# Fitting a helical minibinder to the loops of a deaminase

The surface covered by this binder was made mostly of loops. It included a proline-rich stretch with exposed hydrophobic side chains, a loop carrying a phenylalanine, a polar patch of aspartates and arginine, and the last few residues of the chain. It belonged to a CMP/dCMP-type deaminase domain-containing protein, and the binder was a three-helix design of 83 residues.

Target sequence: MSEKYMLRALEISKSALPHCIPNPPVGCVLVKGNRVVSEGHTQAIGGNHAEVQALNAYEGSMDGVVAYVTLEPCSFVGRTPACANTLARSGIKHVVVALLDPDKRNSGKGIAILEQAGIKVDIGLCSHQVNGFLAQYLGKS

Starting binder: SREELKEELDYYFYKFDRAANIVANTDNERIEELALKYLFILKKKVLKLAKEIGDEELYEEIKEEIKEIMKEAFREWKERKLQ

The two are predicted to dock like this:
Amino acid sequence: MSEKYMLRALEISKSALPHCIPNPPVGCVLVKGNRVVSEGHTQAIGGNHAEVQALNAYEGSMDGVVAYVTLEPCSFVGRTPACANTLARSGIKHVVVALLDPDKRNSGKGIAILEQAGIKVDIGLCSHQVNGFLAQYLGKS
Amino acid sequence: SREELKEELDYYFYKFDRAANIVANTDNERIEELALKYLFILKKKVLKLAKEIGDEELYEEIKEEIKEIMKEAFREWKERKLQ
Repeated sequence: MSEKYMLRALEISKSALPHCIPNPPVGCVLVKGNRVVSEGHTQAIGGNHAEVQALNAYEGSMDGVVAYVTLEPCSFVGRTPACANTLARSGIKHVVVALLDPDKRNSGKGIAILEQAGIKVDIGLCSHQVNGFLAQYLGKS
Repeated sequence: SREELKEELDYYFYKFDRAANIVANTDNERIEELALKYLFILKKKVLKLAKEIGDEELYEEIKEEIKEIMKEAFREWKERKLQ
């Protein structure tokens, strides 16, 4: 795990503003062989989440791929599969999350989906830096 | 189905609550404008879903929750505008 990849995801997430509102500006990078191989950020309302954009843009094997995401993937199943489920089905084996979703409706549920799929999840990398940007777009809890 | 409506209600309420928190906290005019726009759109969507479920007690709970969330968000928003 390396902080530089999470800080890259944070930088990319800023490009989601203002069009992602009311969705939080989230960033995701996929890393393989010490190299960023794909990137994504929250699209305009109705569009893809950061994780889905990064996965859709990547055309390689998932072997050795690690996802770095600034916010816990969503667990909600609506008209489309939850972002956590999309990650779980991608073949990825390792996800690094900077910040848990503070909203009780999602908090821990995205992580649980990933772990139940056998994915290694590390939480907290660069959490202070990410929270410093992201908190204003999340709840106070 | 009723279960699908409840899942959809939870999803839109989650989005509504986030829009309210952005209104309360942002000092960026463009972001505030978007958050305010979607706050009212999401309020209507949440209330419509709650009514479609057909559980009057749930509907009244959701309606009261929305009222309290908006009251707090606009209180914080007004305080920032006066600073």

In the starting model, Y11 and Y14 on the binder's first helix lay against target F76, and Y14 also reached the polar patch around target D101. Further along, binder R18, N21 and I22 met the target's proline-rich loop and C-terminal segment. The second helix laid R30, I31, L34 and Y38 across a hydrophobic strip formed by target L17, P18, I21, P22, I45 and Y137.

All structures and effects on binding here were computed, and none was measured. A script chose the replacements, and each mutant was built from, and compared with, the best design so far, called the working design.

## The polar patch and the hydrophobic strip

The first mutant combined Y14H and R30I, and its predicted binding was about unchanged. Binder Y14 had touched target F76, D103, R105 and N106 while hydrogen bonding to D101. The smaller histidine covered less surface but bonded to both target aspartates, which may have offset the loss. At binder position 30, isoleucine rested against target P18 as arginine had. Neither replacement was kept.

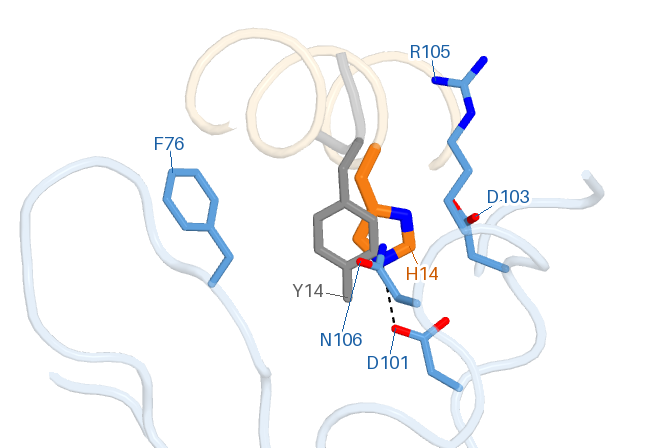
Y14H near target F76, D101, D103, R105 and N106, with the old side chain in gray, the new one in orange and target residues in blue. In every panel, a dashed line is a polar contact in that particular model; a bond that most other predictions lack is treated as absent in the text.

The Y38V and E76G mutant was predicted to be a far weaker binder than the working design. Binder Y38 had covered target P22 and I45, and binder E76 had formed a salt bridge with target K140. The mutant could not be placed reliably on the target, so its contacts were unknown. Valine has much less reach than tyrosine and glycine tends to destabilize helices, so either could have contributed.

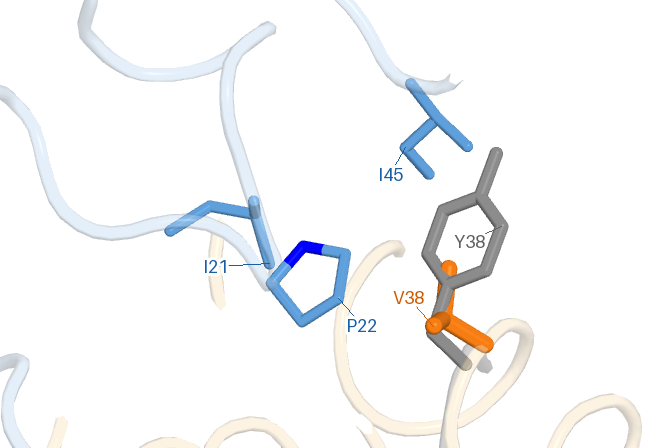
Y38V with target I21, P22 and I45.

By the model's reckoning, E8R with L34A gave a weaker binder. Binder position 8 only grazed target R79, whichever charge it carried. Binder L34 had spanned target P18 and I21, whereas alanine reached only I21, and binder I22 lost touch with target P22. Thinner coverage of the hydrophobic strip was a plausible cause, although the charge reversal was not tested separately.

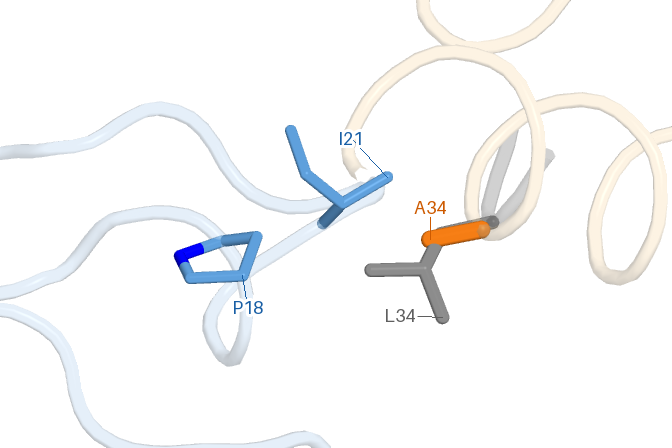
L34A beside target P18 and I21.

With E7Y and E76H, predicted affinity stayed about level. Binder E7 had made no lasting contact, but tyrosine lay against target F76 and V77 and hydrogen bonded to the V77 backbone. Meanwhile, histidine at binder position 76 gave up the salt bridge to target K140. A gain and a loss may have cancelled, or neither may have mattered much.

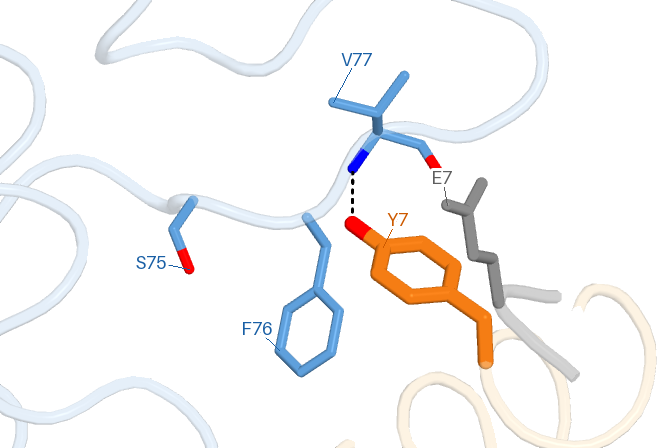
E7Y beside target S75, F76 and V77.

Against this target, I22V and Y38H made for about the same computed binding. Valine at binder position 22 kept its contact with target Y137 but no longer reached P22. Histidine at binder position 38 still covered target P22 and I45, suggesting that a smaller aromatic ring could do the tyrosine's job.

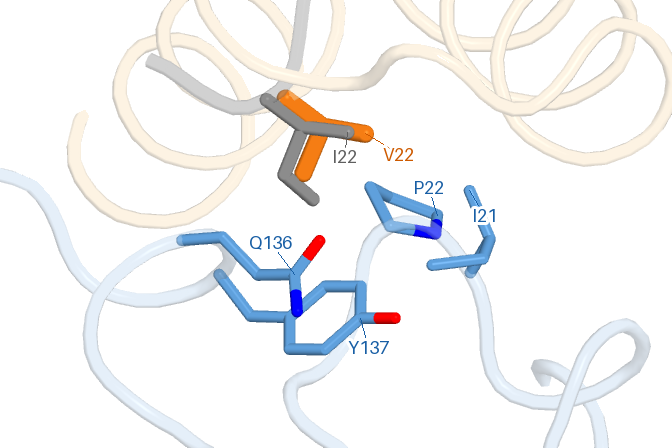
I22V among target I21, P22, Q136 and Y137.

For T26N with Y38N, the prediction was weakened binding. Binder T26, in a loop, had only brushed target Q136, and asparagine formed a hydrogen bond with it. At binder position 38, asparagine kept target P22 but lost I45. Unlike histidine, it offered no ring to span the two, which may explain the decline. The starting sequence remained the working design.

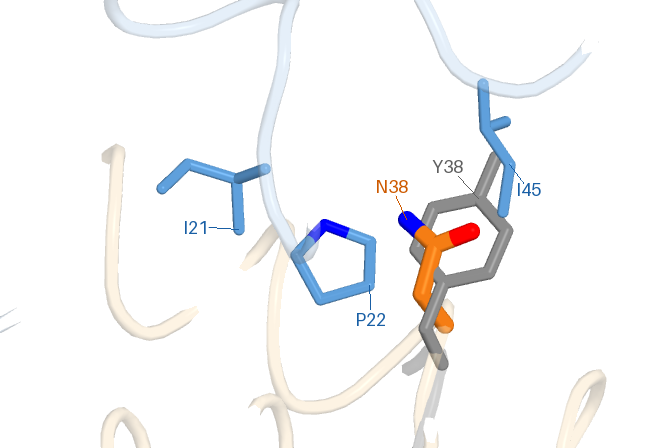
Y38N with target I21, P22 and I45.

## The target's C-terminal segment and neighboring loops

The Y11E and R18N mutant was predicted to be a stronger binder than the working design. Binder R18 had leaned on target N23 and P24. The shorter asparagine instead sat against target L138 and hydrogen bonded to the backbone of G139, a natural pairing for a side-chain amide. Binder E11 retained the contact with target F76, and binder D10 gained a salt bridge to target R105 as Y14 lost touch with that arginine. The new polar contacts may have driven the gain, but neither replacement could be credited alone. Both were carried forward.

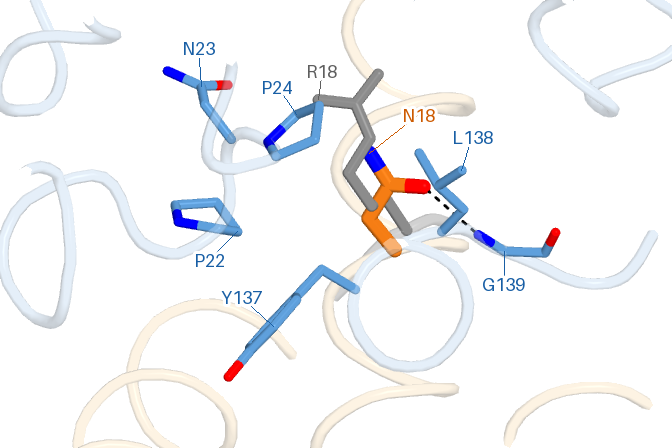
R18N with target P22, N23, P24, Y137, L138 and G139.

The model judged D17E with L42Y a far weaker binder than this new working design. Binder D17 sat close to the like charge of target D103, but it also touched G139 and hydrogen bonded to K140 and S141 at the target's tail. Glutamate exchanged those tail contacts for a salt bridge with target R105 while staying near D103. Binder position 42 touched target P22 as either leucine or tyrosine. The lost bonds or the added bulk may have hurt, though the contacts did not explain so large a drop.

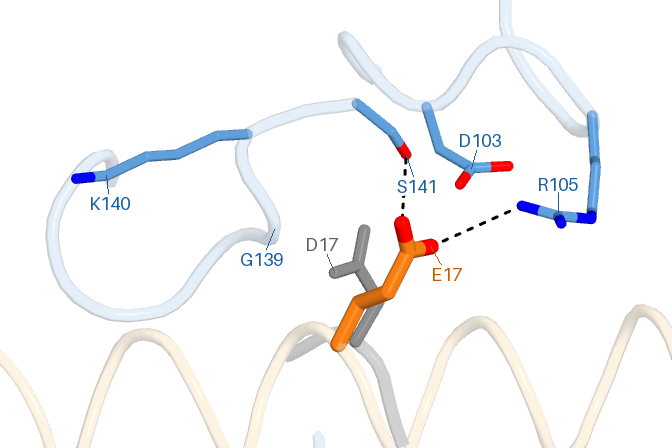
D17E among target D103, R105, G139, K140 and S141.

Predicted affinity went down with K15R and E76S. Lysine and arginine at binder position 15 both hydrogen bonded to target N23. Binder E76 no longer had a lasting partner in the working design, and serine found none either. Apart from binder D17 fitting less closely against target S141, the contacts offered little explanation.

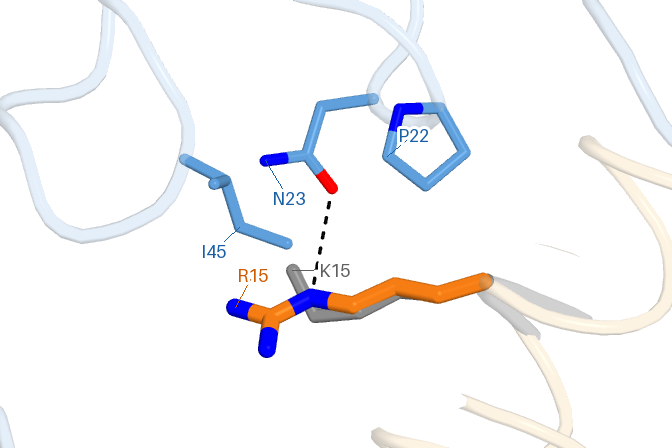
K15R near target P22, N23 and I45.

Y38F and E76F made for an essentially unchanged binder in the prediction. Phenylalanine at binder position 38 kept target P22 and I45 and added I21, while binder position 76 stayed out of steady contact. The tyrosine hydroxyl therefore looked dispensable, as might be expected on such a nonpolar patch.

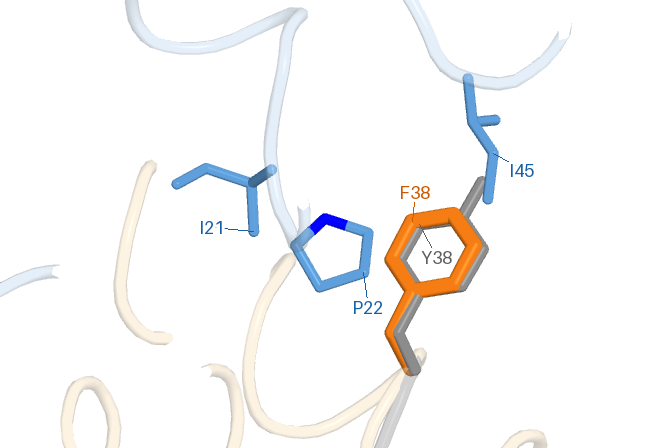
Y38F with target I21, P22 and I45.

For I22V with Y38W, the computed result was again little change in binding. Tryptophan covered target I21, P22 and I45 and added a hydrogen bond to the I21 backbone. Binder I22 had been touching target I21 and Y137, and valine kept only Y137. The larger ring thus took over a contact that the smaller side chain gave up. The pair was not carried forward.

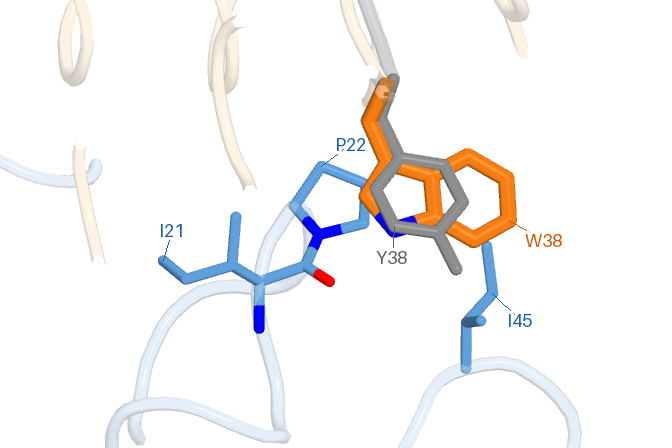
Y38W with target I21, P22 and I45.

The D17E and R30Y mutant was predicted to bind more weakly than the working design. Glutamate again traded the target's tail for a salt bridge with R105 and remained near D103. Tyrosine at binder position 30 kept target P18, while binder N18 lost target L138 and binder I31 lost target P18. Both mutants containing D17E had now fallen behind, suggesting that a longer acid suited this site poorly.

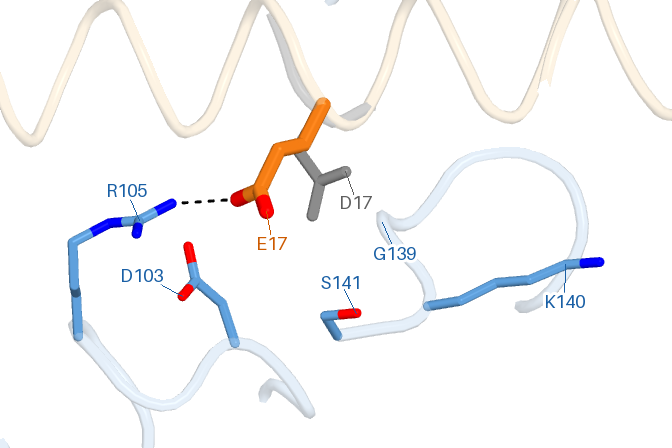
D17E with target D103, R105 and the tail residues G139 to S141.

## Around target R105, Y137 and N23

By the model's reckoning, D10N with I31E was a stronger binder. Binder D10 had touched target F76 and formed a salt bridge with R105, whereas asparagine hydrogen bonded to target N106. Binder I31 had nestled among target L17, P18, I21 and Y137. Glutamate kept I21 and Y137 and added a hydrogen bond to that tyrosine.

Giving up a salt bridge and some hydrophobic contact might look costly. However, glutamate can lay its methylene groups against a nonpolar surface while its tip accepts a hydrogen bond, which may have suited this edge of the strip. The two effects were not separated, and both replacements entered the working design.

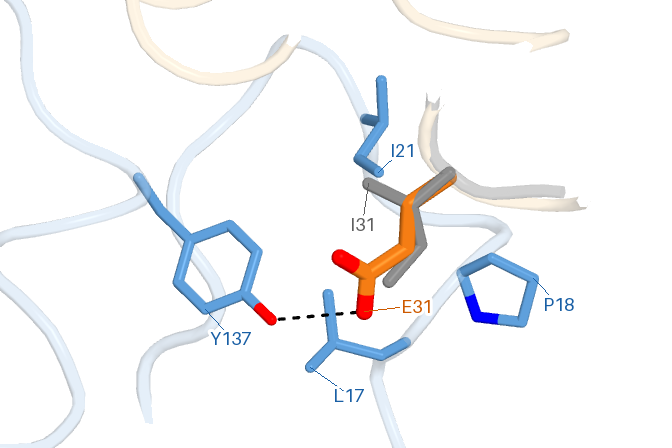
I31E among target L17, P18, I21 and Y137.

With K15L and D17S, predicted affinity went up. Binder K15 had lost its hydrogen bond in the previous step and only skimmed target P22 and N23, whereas leucine settled against both. Serine at binder position 17 gave up the bonds to the target's tail and only just reached G139, but it also removed the negative charge beside target D103. Binder N18 gained contact with target Y137. Closer packing, less repulsion or both could account for the gain, and both replacements were kept.

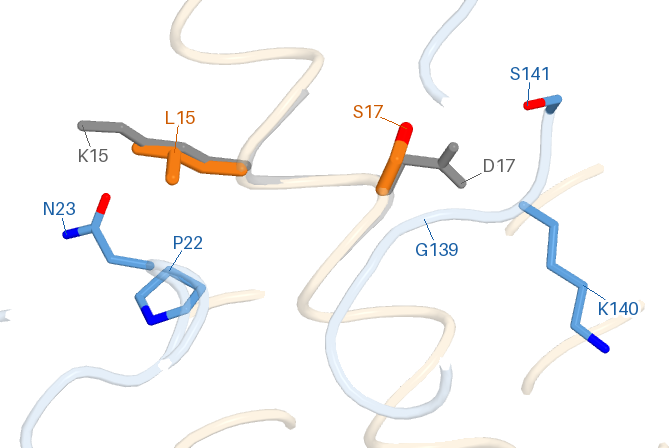
D17S and K15L with target P22, N23, G139, K140 and S141.

## Between the proline-rich loop and the tail

Against the target, N18T and I22L made for a worse predicted binder. Binder N18 by now bridged two parts of the target, hydrogen bonding to the backbones of P22 and G139. Threonine kept the P22 bond and contact with target L138, but lost G139 and Y137. Leucine at binder position 22 touched target I21 and Y137 as isoleucine had. The broken bridge was a likely contributor, although binder N21 also lost its bond to target A135 and binder E31 slipped off target I21.

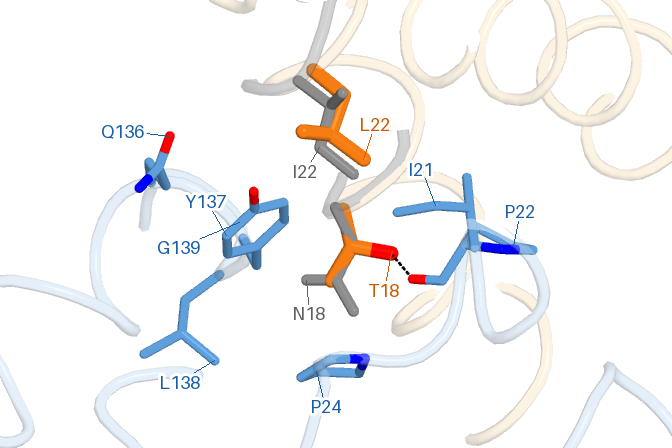
N18T and I22L with target I21, P22, P24 and Q136 to G139.

For N25T with Y38W, computed binding weakened sharply. Binder N25 had made only glancing contact with target K140, and binder Y38 had covered target P22 and I45. No dependable bound arrangement emerged for the mutant. Tryptophan had been tolerated earlier alongside I22V, so it may have needed the room left by valine. N25T and the intervening changes to the working design were other possible causes.

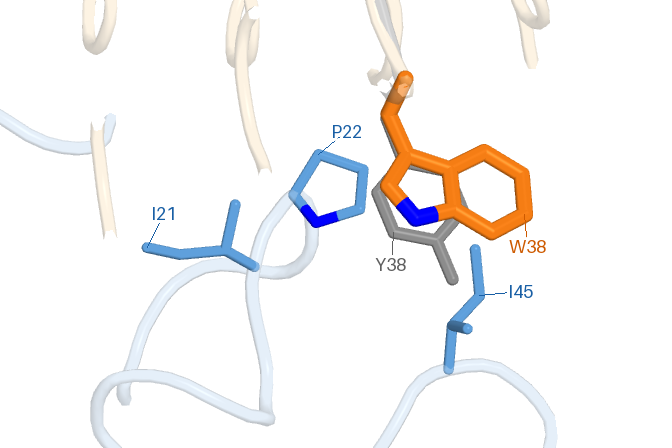
Y38W, with the mutant laid onto the working design's pose, beside target I21, P22 and I45.

The L15H and Y38R mutant was predicted to be a far weaker binder. Histidine hydrogen bonded to target N23 but lost leucine's snug fit against P22 and N23. Arginine touched target P22 without covering I45. Binder N18 also lost its bond to the target P22 backbone, and binder L34 lost target I21. Putting two more polar side chains here appeared to loosen the hold on the whole loop.

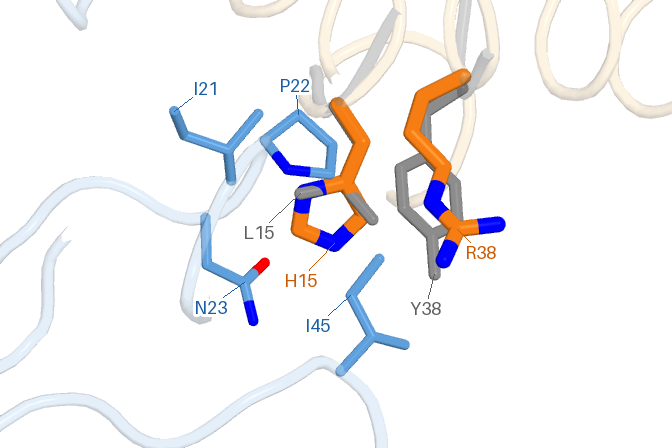
Y38R and L15H with target I21, P22, N23 and I45.

The model rated N21S with Y38W a much weaker binder than the working design. Binder N21 had hydrogen bonded to the backbones of target A135, Q136 and L138, a network that the shorter serine would struggle to reproduce. Binder Y38 had held its usual place on target P22 and I45. The mutant's position on the target was too uncertain to read new contacts. Both mutants combining W38 with binder I22 had fared this way, which cast suspicion on tryptophan without isolating it.

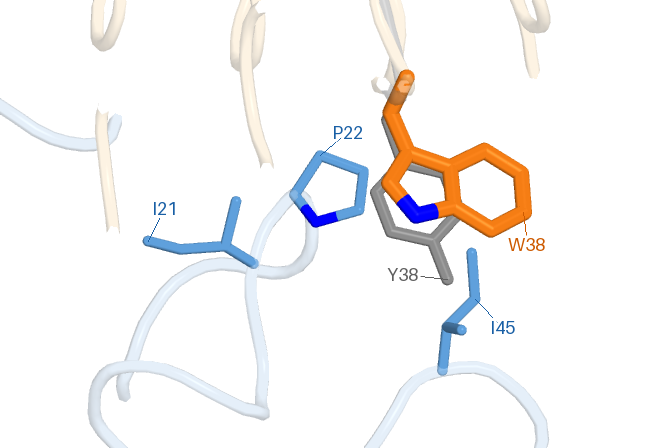
Y38W near target I21, P22 and I45, with this mutant superimposed on the working design's pose.

## The arginines at the rim

With E8G and F13L, predicted affinity was about flat. Binder E8 had scarcely reached target R79, and glycine made no lasting contact. Leucine at binder position 13 lay against target R105 as phenylalanine had, suggesting that this contact did not need a ring. The working design stayed as it was.

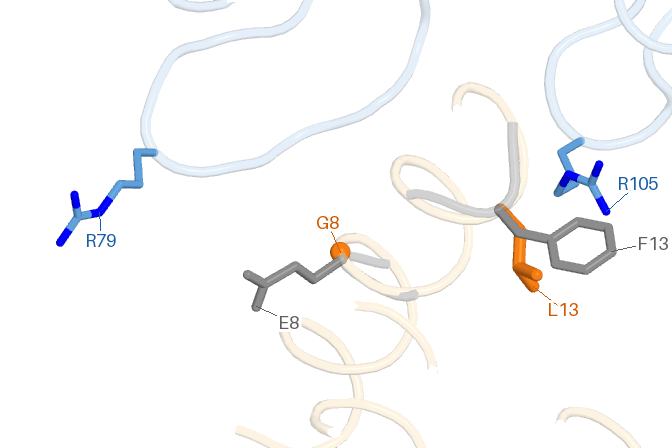
F13L and E8G with target R79 and R105.

## The whole interface

The best design overall carried D10N, Y11E, K15L, D17S, R18N and I31E. It was predicted to bind far better than the starting design, and its interface was modelled with confidence.

Final binder: SREELKEELNEYFYLFSNAANIVANTDNEREEELALKYLFILKKKVLKLAKEIGDEELYEEIKEEIKEIMKEAFREWKERKLQ

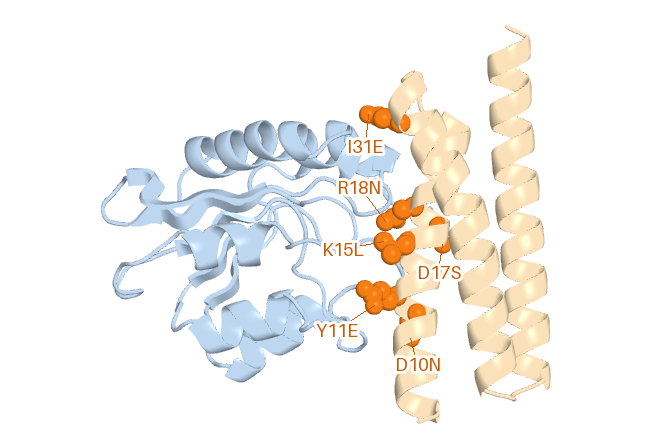
The final complex, with the target in pale blue, the binder in pale orange and side chains that differ from the start as orange spheres.

On the binder's first helix, the predictions favored short amides that could bond to exposed target backbone. Binder N18 linked target P22 and G139, while binder N21 engaged target A135, Q136 and L138. Beside them, binder L15 and I22 supplied nonpolar contact with the proline-rich loop. Near the polar patch, the favored design had neutral N10 and S17, with Y14 bonding to target D101 and E11 resting against target F76. Histidine was also tolerated at binder position 14.

On the second helix, the predictions favored keeping the hydrophobic strip covered. That meant leucine at binder position 34 over target P18 and I21, and a single aromatic ring at position 38 across target P22 and I45, where tyrosine, phenylalanine and histidine all served. At the strip's edge, binder E31 combined packing with a hydrogen bond to target Y137.

The predictions disfavored mutants with glutamate at binder position 17, alanine at 34, or valine, asparagine or arginine at 38, as well as those that replaced N18 or N21. Tryptophan at 38 was risky, tolerated only in an earlier design alongside V22. Because every replacement came paired with another, these preferences were firmest where several mutants agreed.